Redesigning a Two-Helix Minibinder Against a DUF2795 Domain

The surface covered here is a greasy groove with a charged rim. It belongs to a DUF2795 domain-containing protein from Actinomycetes, and two of its helices, the loop between them and the chain's tail all contribute. The binder is a 76-residue minibinder that lays two helices of its own across this surface. All structures and binding effects below are computed, not measured; plausible as they may be, they remain predictions.

Target sequence: MASSAPDTRSKLLNTLLSKIEDDPYPSGTYMDLAEELLTPDDLPRYVEVLFAKVDGERFPSVTMLRRLQNLVS

Starting binder sequence: SEEEEEEIEIEAEAETIKEIIRYLKEQYEILKKILKKLKENGGSPKLIKIAKRLLRKVKEAIEELEEELEEEEESS

Co-folded model of the target and the binder:
Amino acid sequence: MASSAPDTRSKLLNTLLSKIEDDPYPSGTYMDLAEELLTPDDLPRYVEVLFAKVDGERFPSVTMLRRLQNLVS
Amino acid sequence: SEEEEEEIEIEAEAETIKEIIRYLKEQYEILKKILKKLKENGGSPKLIKIAKRLLRKVKEAIEELEEELEEEEESS
């Protein structure tokens, strides 16, 4: 039964998402790393994090919008 | 002359506003595609609501700047 093993990938992903959430201008490198760690189950939460960043800015950046576009496609 | 310098500044400001409008219009088009995909793929109602709000915010900004641009060109 493998259901209770620690998930290092998930813990690292949660750390990256926290850093992305805390930074007004998140690093493209951190977002690229988070996206490498995503599973399909993680994708909706990551998309919500990025939508929150974009929603909180006065005017969203084209770079962030293109990233979101690729993620939702 | 001061009149020539002022005219140059007005034209430079108008060009800057045009660049901002172009940038906002690109954002608007991307947001429309995002909203379309969220609706097609059964995206969460929360994300659809946020996308619609962002579209409205960007559209209102474009309209405001286009009005400002028209005023700049009329005042020259």

On the target, F51, V54, L65 and L68 supply most of the greasy surface, while E48, D55 and R66 supply charge. The loop from E57 to S61 lies between the helices, and V72 and S73 sit in the tail. In the starting binder, helix 1 sets I30, L31 and I34 against the target's L65, and helix 2 sets L47, I50 and L54 against F51, V54 and D55. Each mutant below carries one or two replacements and is compared with the reference, the best design so far.

1. The first mutant is S75N, near the end of the binder's helix 2. S75 has no steady contact with the target. Judged against the reference, S75N is predicted to confer no real change in binding. N75 has no dependable contact either, as one might expect so far from the interface. The reference stays as it is.

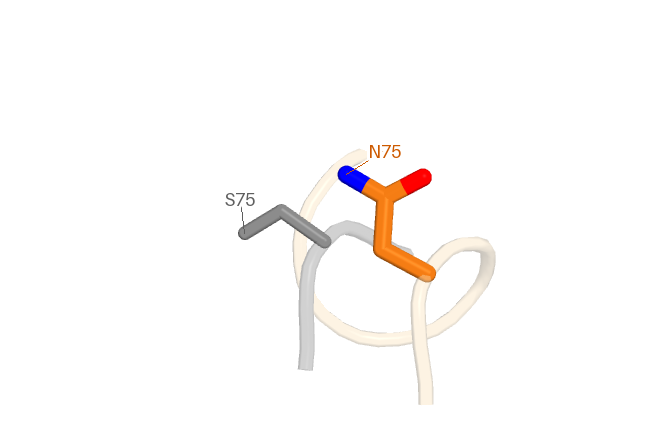
S75N near the end of the binder's helix 2, with the old side chain in gray and the new one in orange; no target residue is close enough to be drawn. Dashes in these pictures mark polar contacts in a single prediction; a bond that most other predictions lack is treated as absent in the text.

2. The next replacement is R53I, in the middle of helix 2, where R53 forms a salt bridge with the target's D55. With R53I, the binder may well bind the target less avidly, the model suggests. No reliable placement emerges for I53. The likely reason is charge: isoleucine has none to offer D55. The reference is kept.

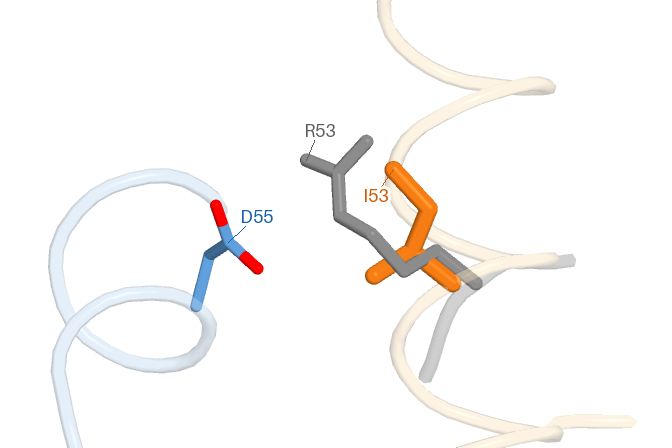
R53I on the binder's helix 2, beside the target's D55.

3. In helix 1, I30E replaces an isoleucine that packs against the target's L65, R66 and Q69. Looking at I30E, the predicted call is reduced binding. The model gives no trustworthy contacts for E30. A charged side chain probably pays a price for facing greasy L65, even with R66 nearby. The replacement is dropped.

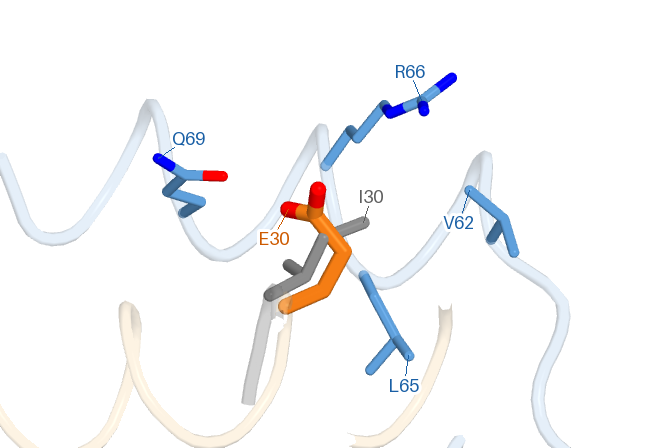
I30E on the binder's helix 1, with the target's V62, L65, R66 and Q69.

4. K57N falls on helix 2, facing the target's loop, where K57 hydrogen-bonds to the backbone of D55 and E57. When K57N is applied, contact with the target should strengthen, and the predicted gain is large. Yet N57 only grazes R58 and F59. L54 gains packing on P60, while Q27 loses its packing there and K46 loses its salt bridge with E48. Removing a positive charge near R58 may help, though the contacts alone do not account for so large a gain. K57N joins the reference.

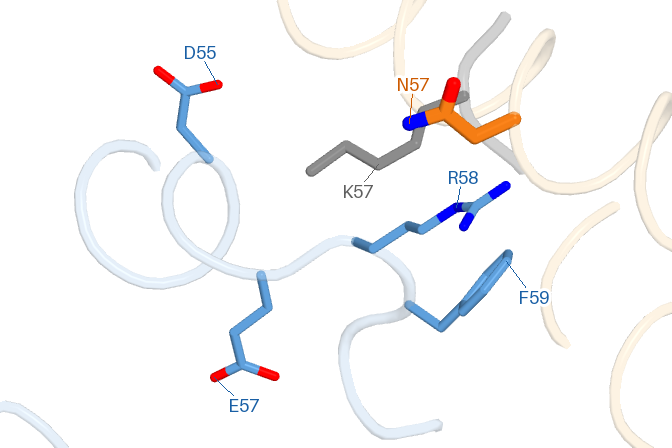
K57N on the binder's helix 2, with the target's D55, E57, R58 and F59.

5. This mutant pairs L31Y in helix 1 with N57W in helix 2. L31 packs on the target's L65, and N57 lightly touches R58 and F59. Together, L31Y and N57W probably impair binding, and the predicted loss is large. Neither new side chain settles into a dependable position. Both replacements add aromatic bulk, which may fit poorly, but the pair cannot show which one does the harm. The reference stands.

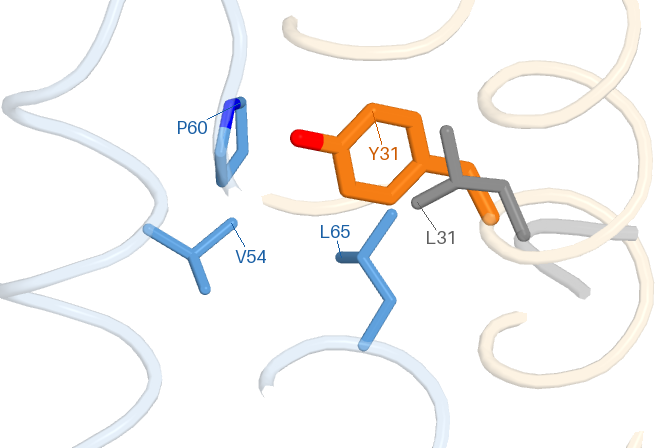
L31Y, from the mutant that also carries N57W, with the target's V54, P60 and L65.

6. K33S shortens a helix 1 side chain that packs on the target's Q69. It is through K33S that the binder is modified, and its predicted affinity holds steady. S33 still packs on Q69 and adds a hydrogen bond to it. One polar contact seems to stand in for another, with no net benefit. The reference keeps K33.

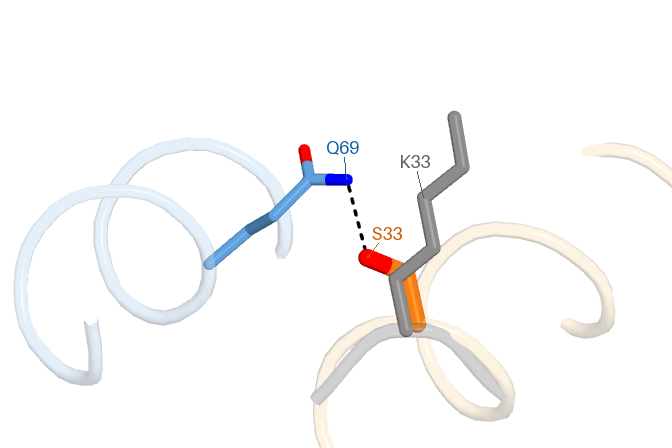
K33S on the binder's helix 1, beside the target's Q69.

7. I34G strips the side chain from a helix 1 position where I34 packs on the target's L65, L68 and Q69. Judged against the reference, I34G is predicted to confer much diminished binding. The model finds no convincing arrangement for G34. Glycine has no side chain to fill the greasy space, which probably explains much of the loss. I34 stays.

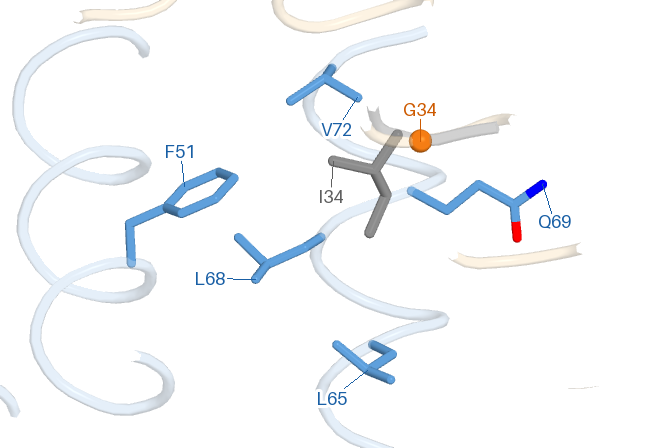
I34G laid onto the earlier design's pose, with the target's F51, L65, L68, Q69 and V72.

8. I30W returns to the helix 1 isoleucine that packs on the target's L65, R66 and Q69. With I30W, the binder may well bind the target far less avidly, by the model's estimate. W30 has no dependable contacts. Tryptophan is greasy, so lack of oiliness is not the problem; its size probably is. I30 stays.

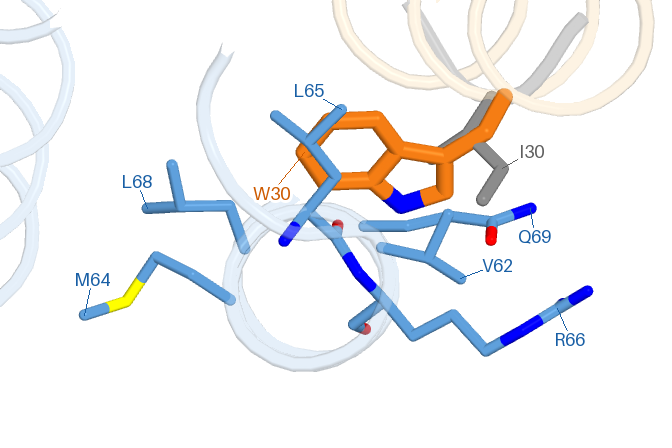
I30W laid onto the earlier design's pose, with the target's V62, M64, L65, R66, L68 and Q69.

9. L47H alters the start of helix 2, where L47 packs on the target's E48 and F51. Looking at L47H, the predicted call is enhanced binding, by a wide margin. H47 keeps both contacts and adds a hydrogen bond to E48. Nearby, K46 regains its salt bridge with E48, and N57 now packs on R58. Histidine probably suits this spot because it can lie against F51 and still offer polarity to E48. L47H joins the reference.

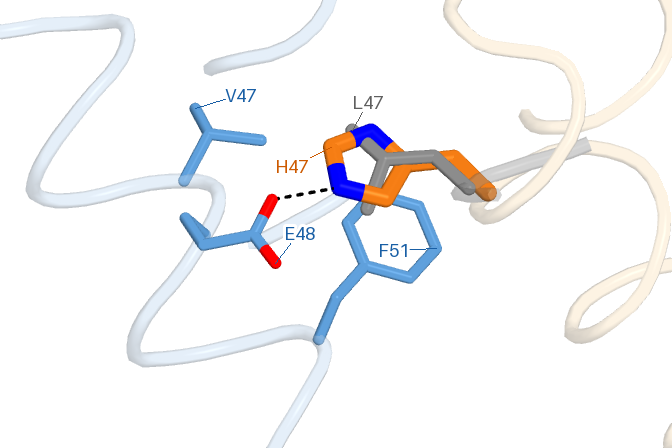
L47H on the binder's helix 2, with the target's V47, E48 and F51.

10. E2N lies at the far start of helix 1, where E2 has no steady contact with the target. When E2N is applied, contact with the target should persist unchanged, according to the prediction. N2 touches nothing steadily either, so a neutral result is unsurprising. The reference is unaltered.

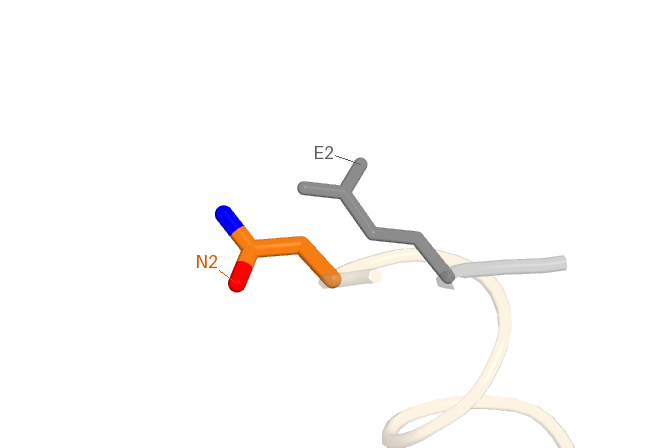
E2N at the start of the binder's helix 1, with no target residue close enough to be drawn.

11. L54R introduces a long, charged side chain on helix 2, where L54 packs on the target's V54 and P60. L54R probably impairs binding, and the predicted loss is large. R54 gains hydrogen bonds to the backbone of V54, E57 and R58, but loses P60. Elsewhere, I34 trades L65 for F51, N57 lets go of R58, and V58 lets go of F59. The new polar contacts apparently do not repay the lost packing. L54 remains.

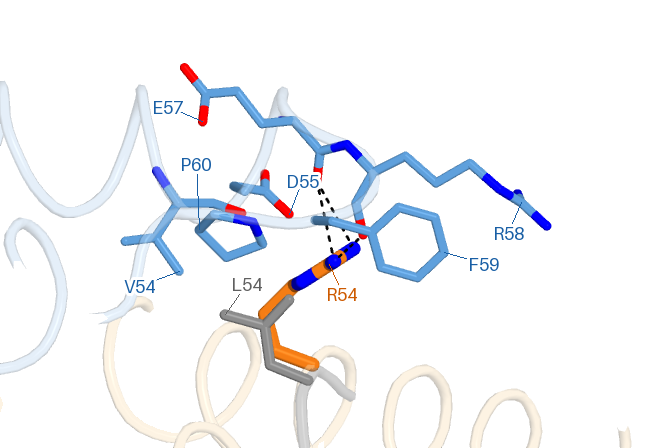
L54R on the binder's helix 2, with the target's V54, D55, E57, R58, F59 and P60.

12. I30Y and I34Y arrive together in helix 1. I30 packs on the target's L65, R66 and Q69; I34 packs on L65, L68 and Q69. It is through I30Y and I34Y that the binder is modified, and its predicted affinity falls steeply. Neither tyrosine finds a clear place. Two larger, more polar side chains probably crowd this greasy patch, though their separate shares are unknown. Both isoleucines stay.

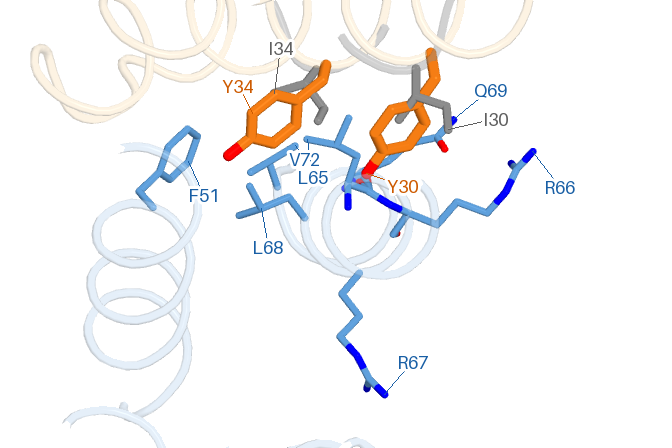
I30Y and I34Y laid onto the earlier design's pose, with the target's F51, L65, R66, R67, L68, Q69 and V72.

13. L54N and N57R alter helix 2 together. L54 packs on the target's V54 and P60, and N57 packs on R58. Judged against the reference, L54N with N57R is predicted to confer much diminished binding. N54 hydrogen-bonds to the backbone of V54 and still packs there, but P60 is lost. R57 swaps its hold on R58 for hydrogen bonds to the backbone of D55 and E57, and R53 loses one to D55. Lost packing and a positive charge near R58 may both matter; the pair cannot separate them. Neither is kept.

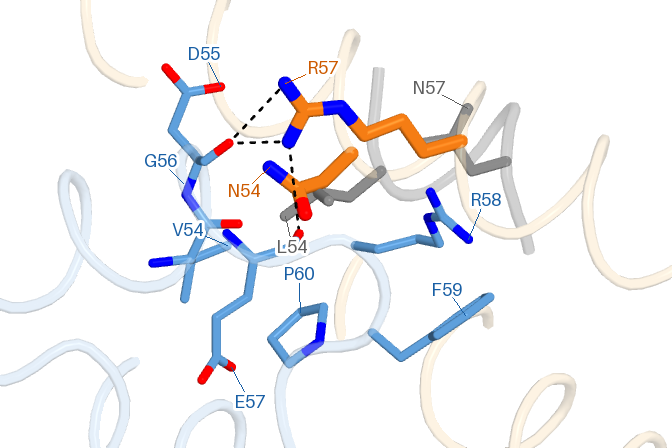
L54N and N57R on the binder's helix 2, with the target's V54, D55, G56, E57, R58, F59 and P60.

14. N57Q lengthens the helix 2 side chain that packs on the target's R58 while keeping its chemistry. With N57Q, the binder may well bind the target less avidly, if the model is right. Q57 hydrogen-bonds to the backbone of R58 but no longer packs on its side chain. Since polarity is preserved, the extra length is the likelier culprit. N57 stays.

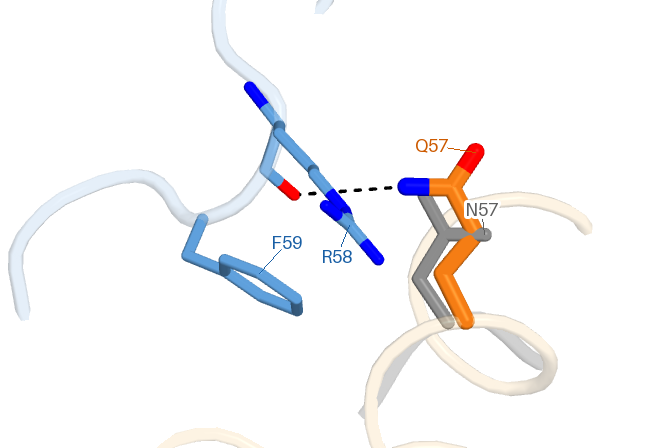
N57Q on the binder's helix 2, with the target's R58 and F59.

15. I34Y in helix 1 is combined with K46Y near the start of helix 2. I34 packs on the target's L65, L68 and Q69; K46 forms a salt bridge with E48. Looking at I34Y and K46Y, the predicted call is sharply reduced binding. Neither new residue has a reliable position. Tyrosine cannot replace lysine's positive charge, and it is bulky for I34's place, but the blame cannot be divided. The reference holds.

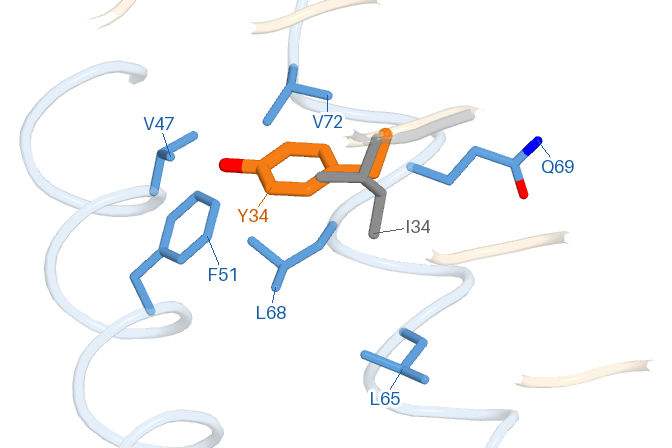
I34Y, from the mutant that also carries K46Y, laid onto the earlier design's pose, with the target's V47, F51, L65, L68, Q69 and V72.

16. I8T sits early in helix 1, where I8 has no steady contact with the target. When I8T is applied, contact with the target should persist unchanged, the model predicts. T8 makes no steady contact either, which fits a position away from the interface. I8 stays.

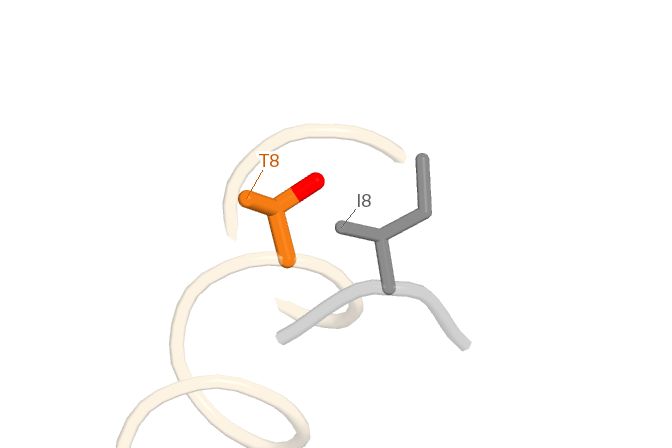
I8T early in the binder's helix 1, with no target residue close enough to be drawn.

17. N57F puts an aromatic ring on helix 2 in place of the asparagine that packs on the target's R58. N57F probably impairs binding, with a large predicted loss. F57 still packs on R58, so keeping that contact is not enough. A large, greasy ring probably suits this polar stretch of loop poorly. N57 stays.

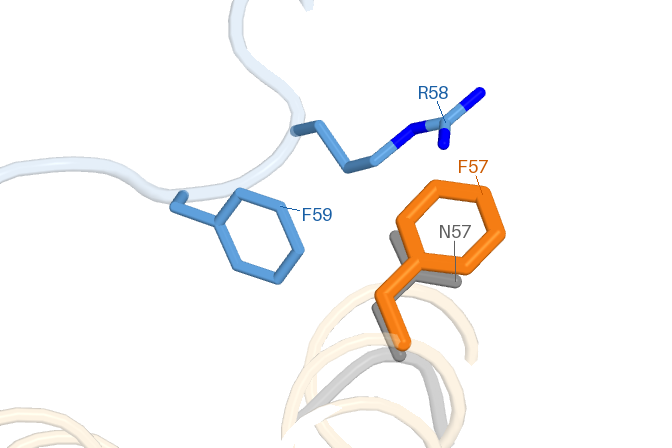
N57F on the binder's helix 2, with the target's R58 and F59.

18. L54K and L65G both fall in helix 2. L54 packs on the target's V54 and P60, while the binder's own L65 has no steady contact. It is through L54K and L65G that the binder is modified, and its predicted affinity rises plainly, though not dramatically. K54 keeps V54 and P60, packs on D55, and hydrogen-bonds to the backbone of V54, D55 and E57; R53 loses its hydrogen bond to the backbone of D55. Lysine's positive charge probably suits acidic D55, but L65G may also contribute. Both replacements join the reference.

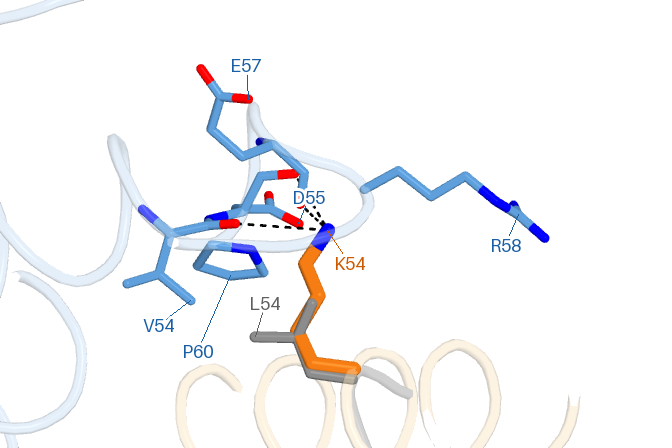
L54K, from the mutant that also carries L65G, with the target's V54, D55, E57, R58 and P60.

19. N41Q lies at the end of helix 1, where N41 packs on the target's S73 and hydrogen-bonds to its backbone. Judged against the reference, N41Q is predicted to confer no real change in binding. Q41 makes only slight contact with V72 and S73. The contacts do not explain why the lost hydrogen bond costs so little. N41 stays.

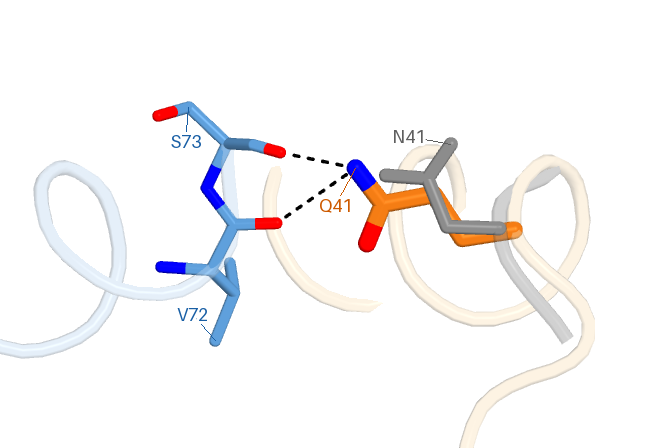
N41Q at the end of the binder's helix 1, with the target's V72 and S73.

The overall best is therefore the mutant from paragraph 18, which carries L47H, L54K, K57N and L65G. It is predicted to bind far better than the starting design.

Final binder sequence: SEEEEEEIEIEAEAETIKEIIRYLKEQYEILKKILKKLKENGGSPKHIKIAKRKLRNVKEAIEEGEEELEEEEESS

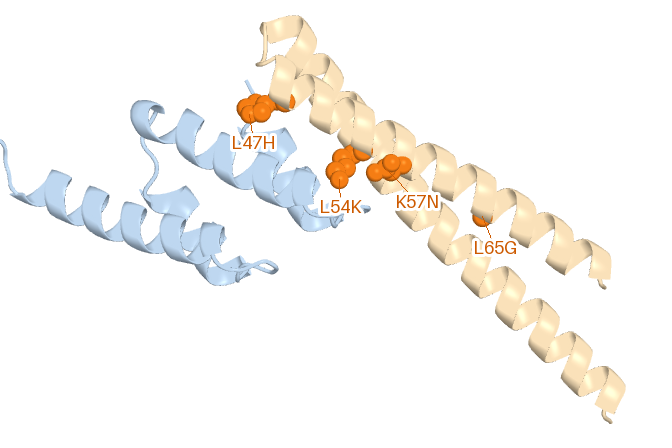
The whole final complex, with the target in pale blue, the binder in pale orange, and the side chains that differ from the start as orange spheres.

What does this target want from a binder? In helix 1, the predictions favor isoleucine at 30 and 34, against the target's L65 and its neighbors. Charge or large aromatic bulk at 30 is disfavored, as is an empty space at 34; tyrosine at 34 fails only in company with other replacements. L31 packs on L65 too, but its one test is clouded by a partner.

In helix 2, the predictions favor R53 to pair with D55, and histidine at 47 to meet both F51 and E48. K46 offers E48 a positive charge, though no mutant tests it alone. Position 54 seems to need a side chain that reaches backbone groups without giving up P60: lysine does so, while arginine and asparagine do not. Lysine's benefit stays provisional, because L65G comes with it. Position 57 favors small, polar asparagine; lysine, glutamine and phenylalanine all fare worse there.

Replacements with little or no contact, at 2, 8 and 75, change little, and the edge positions 33 and 41 tolerate the swaps tried. The broader lesson is that more hydrogen bonds do not guarantee better predicted binding: they appear to help most when the packing around them survives.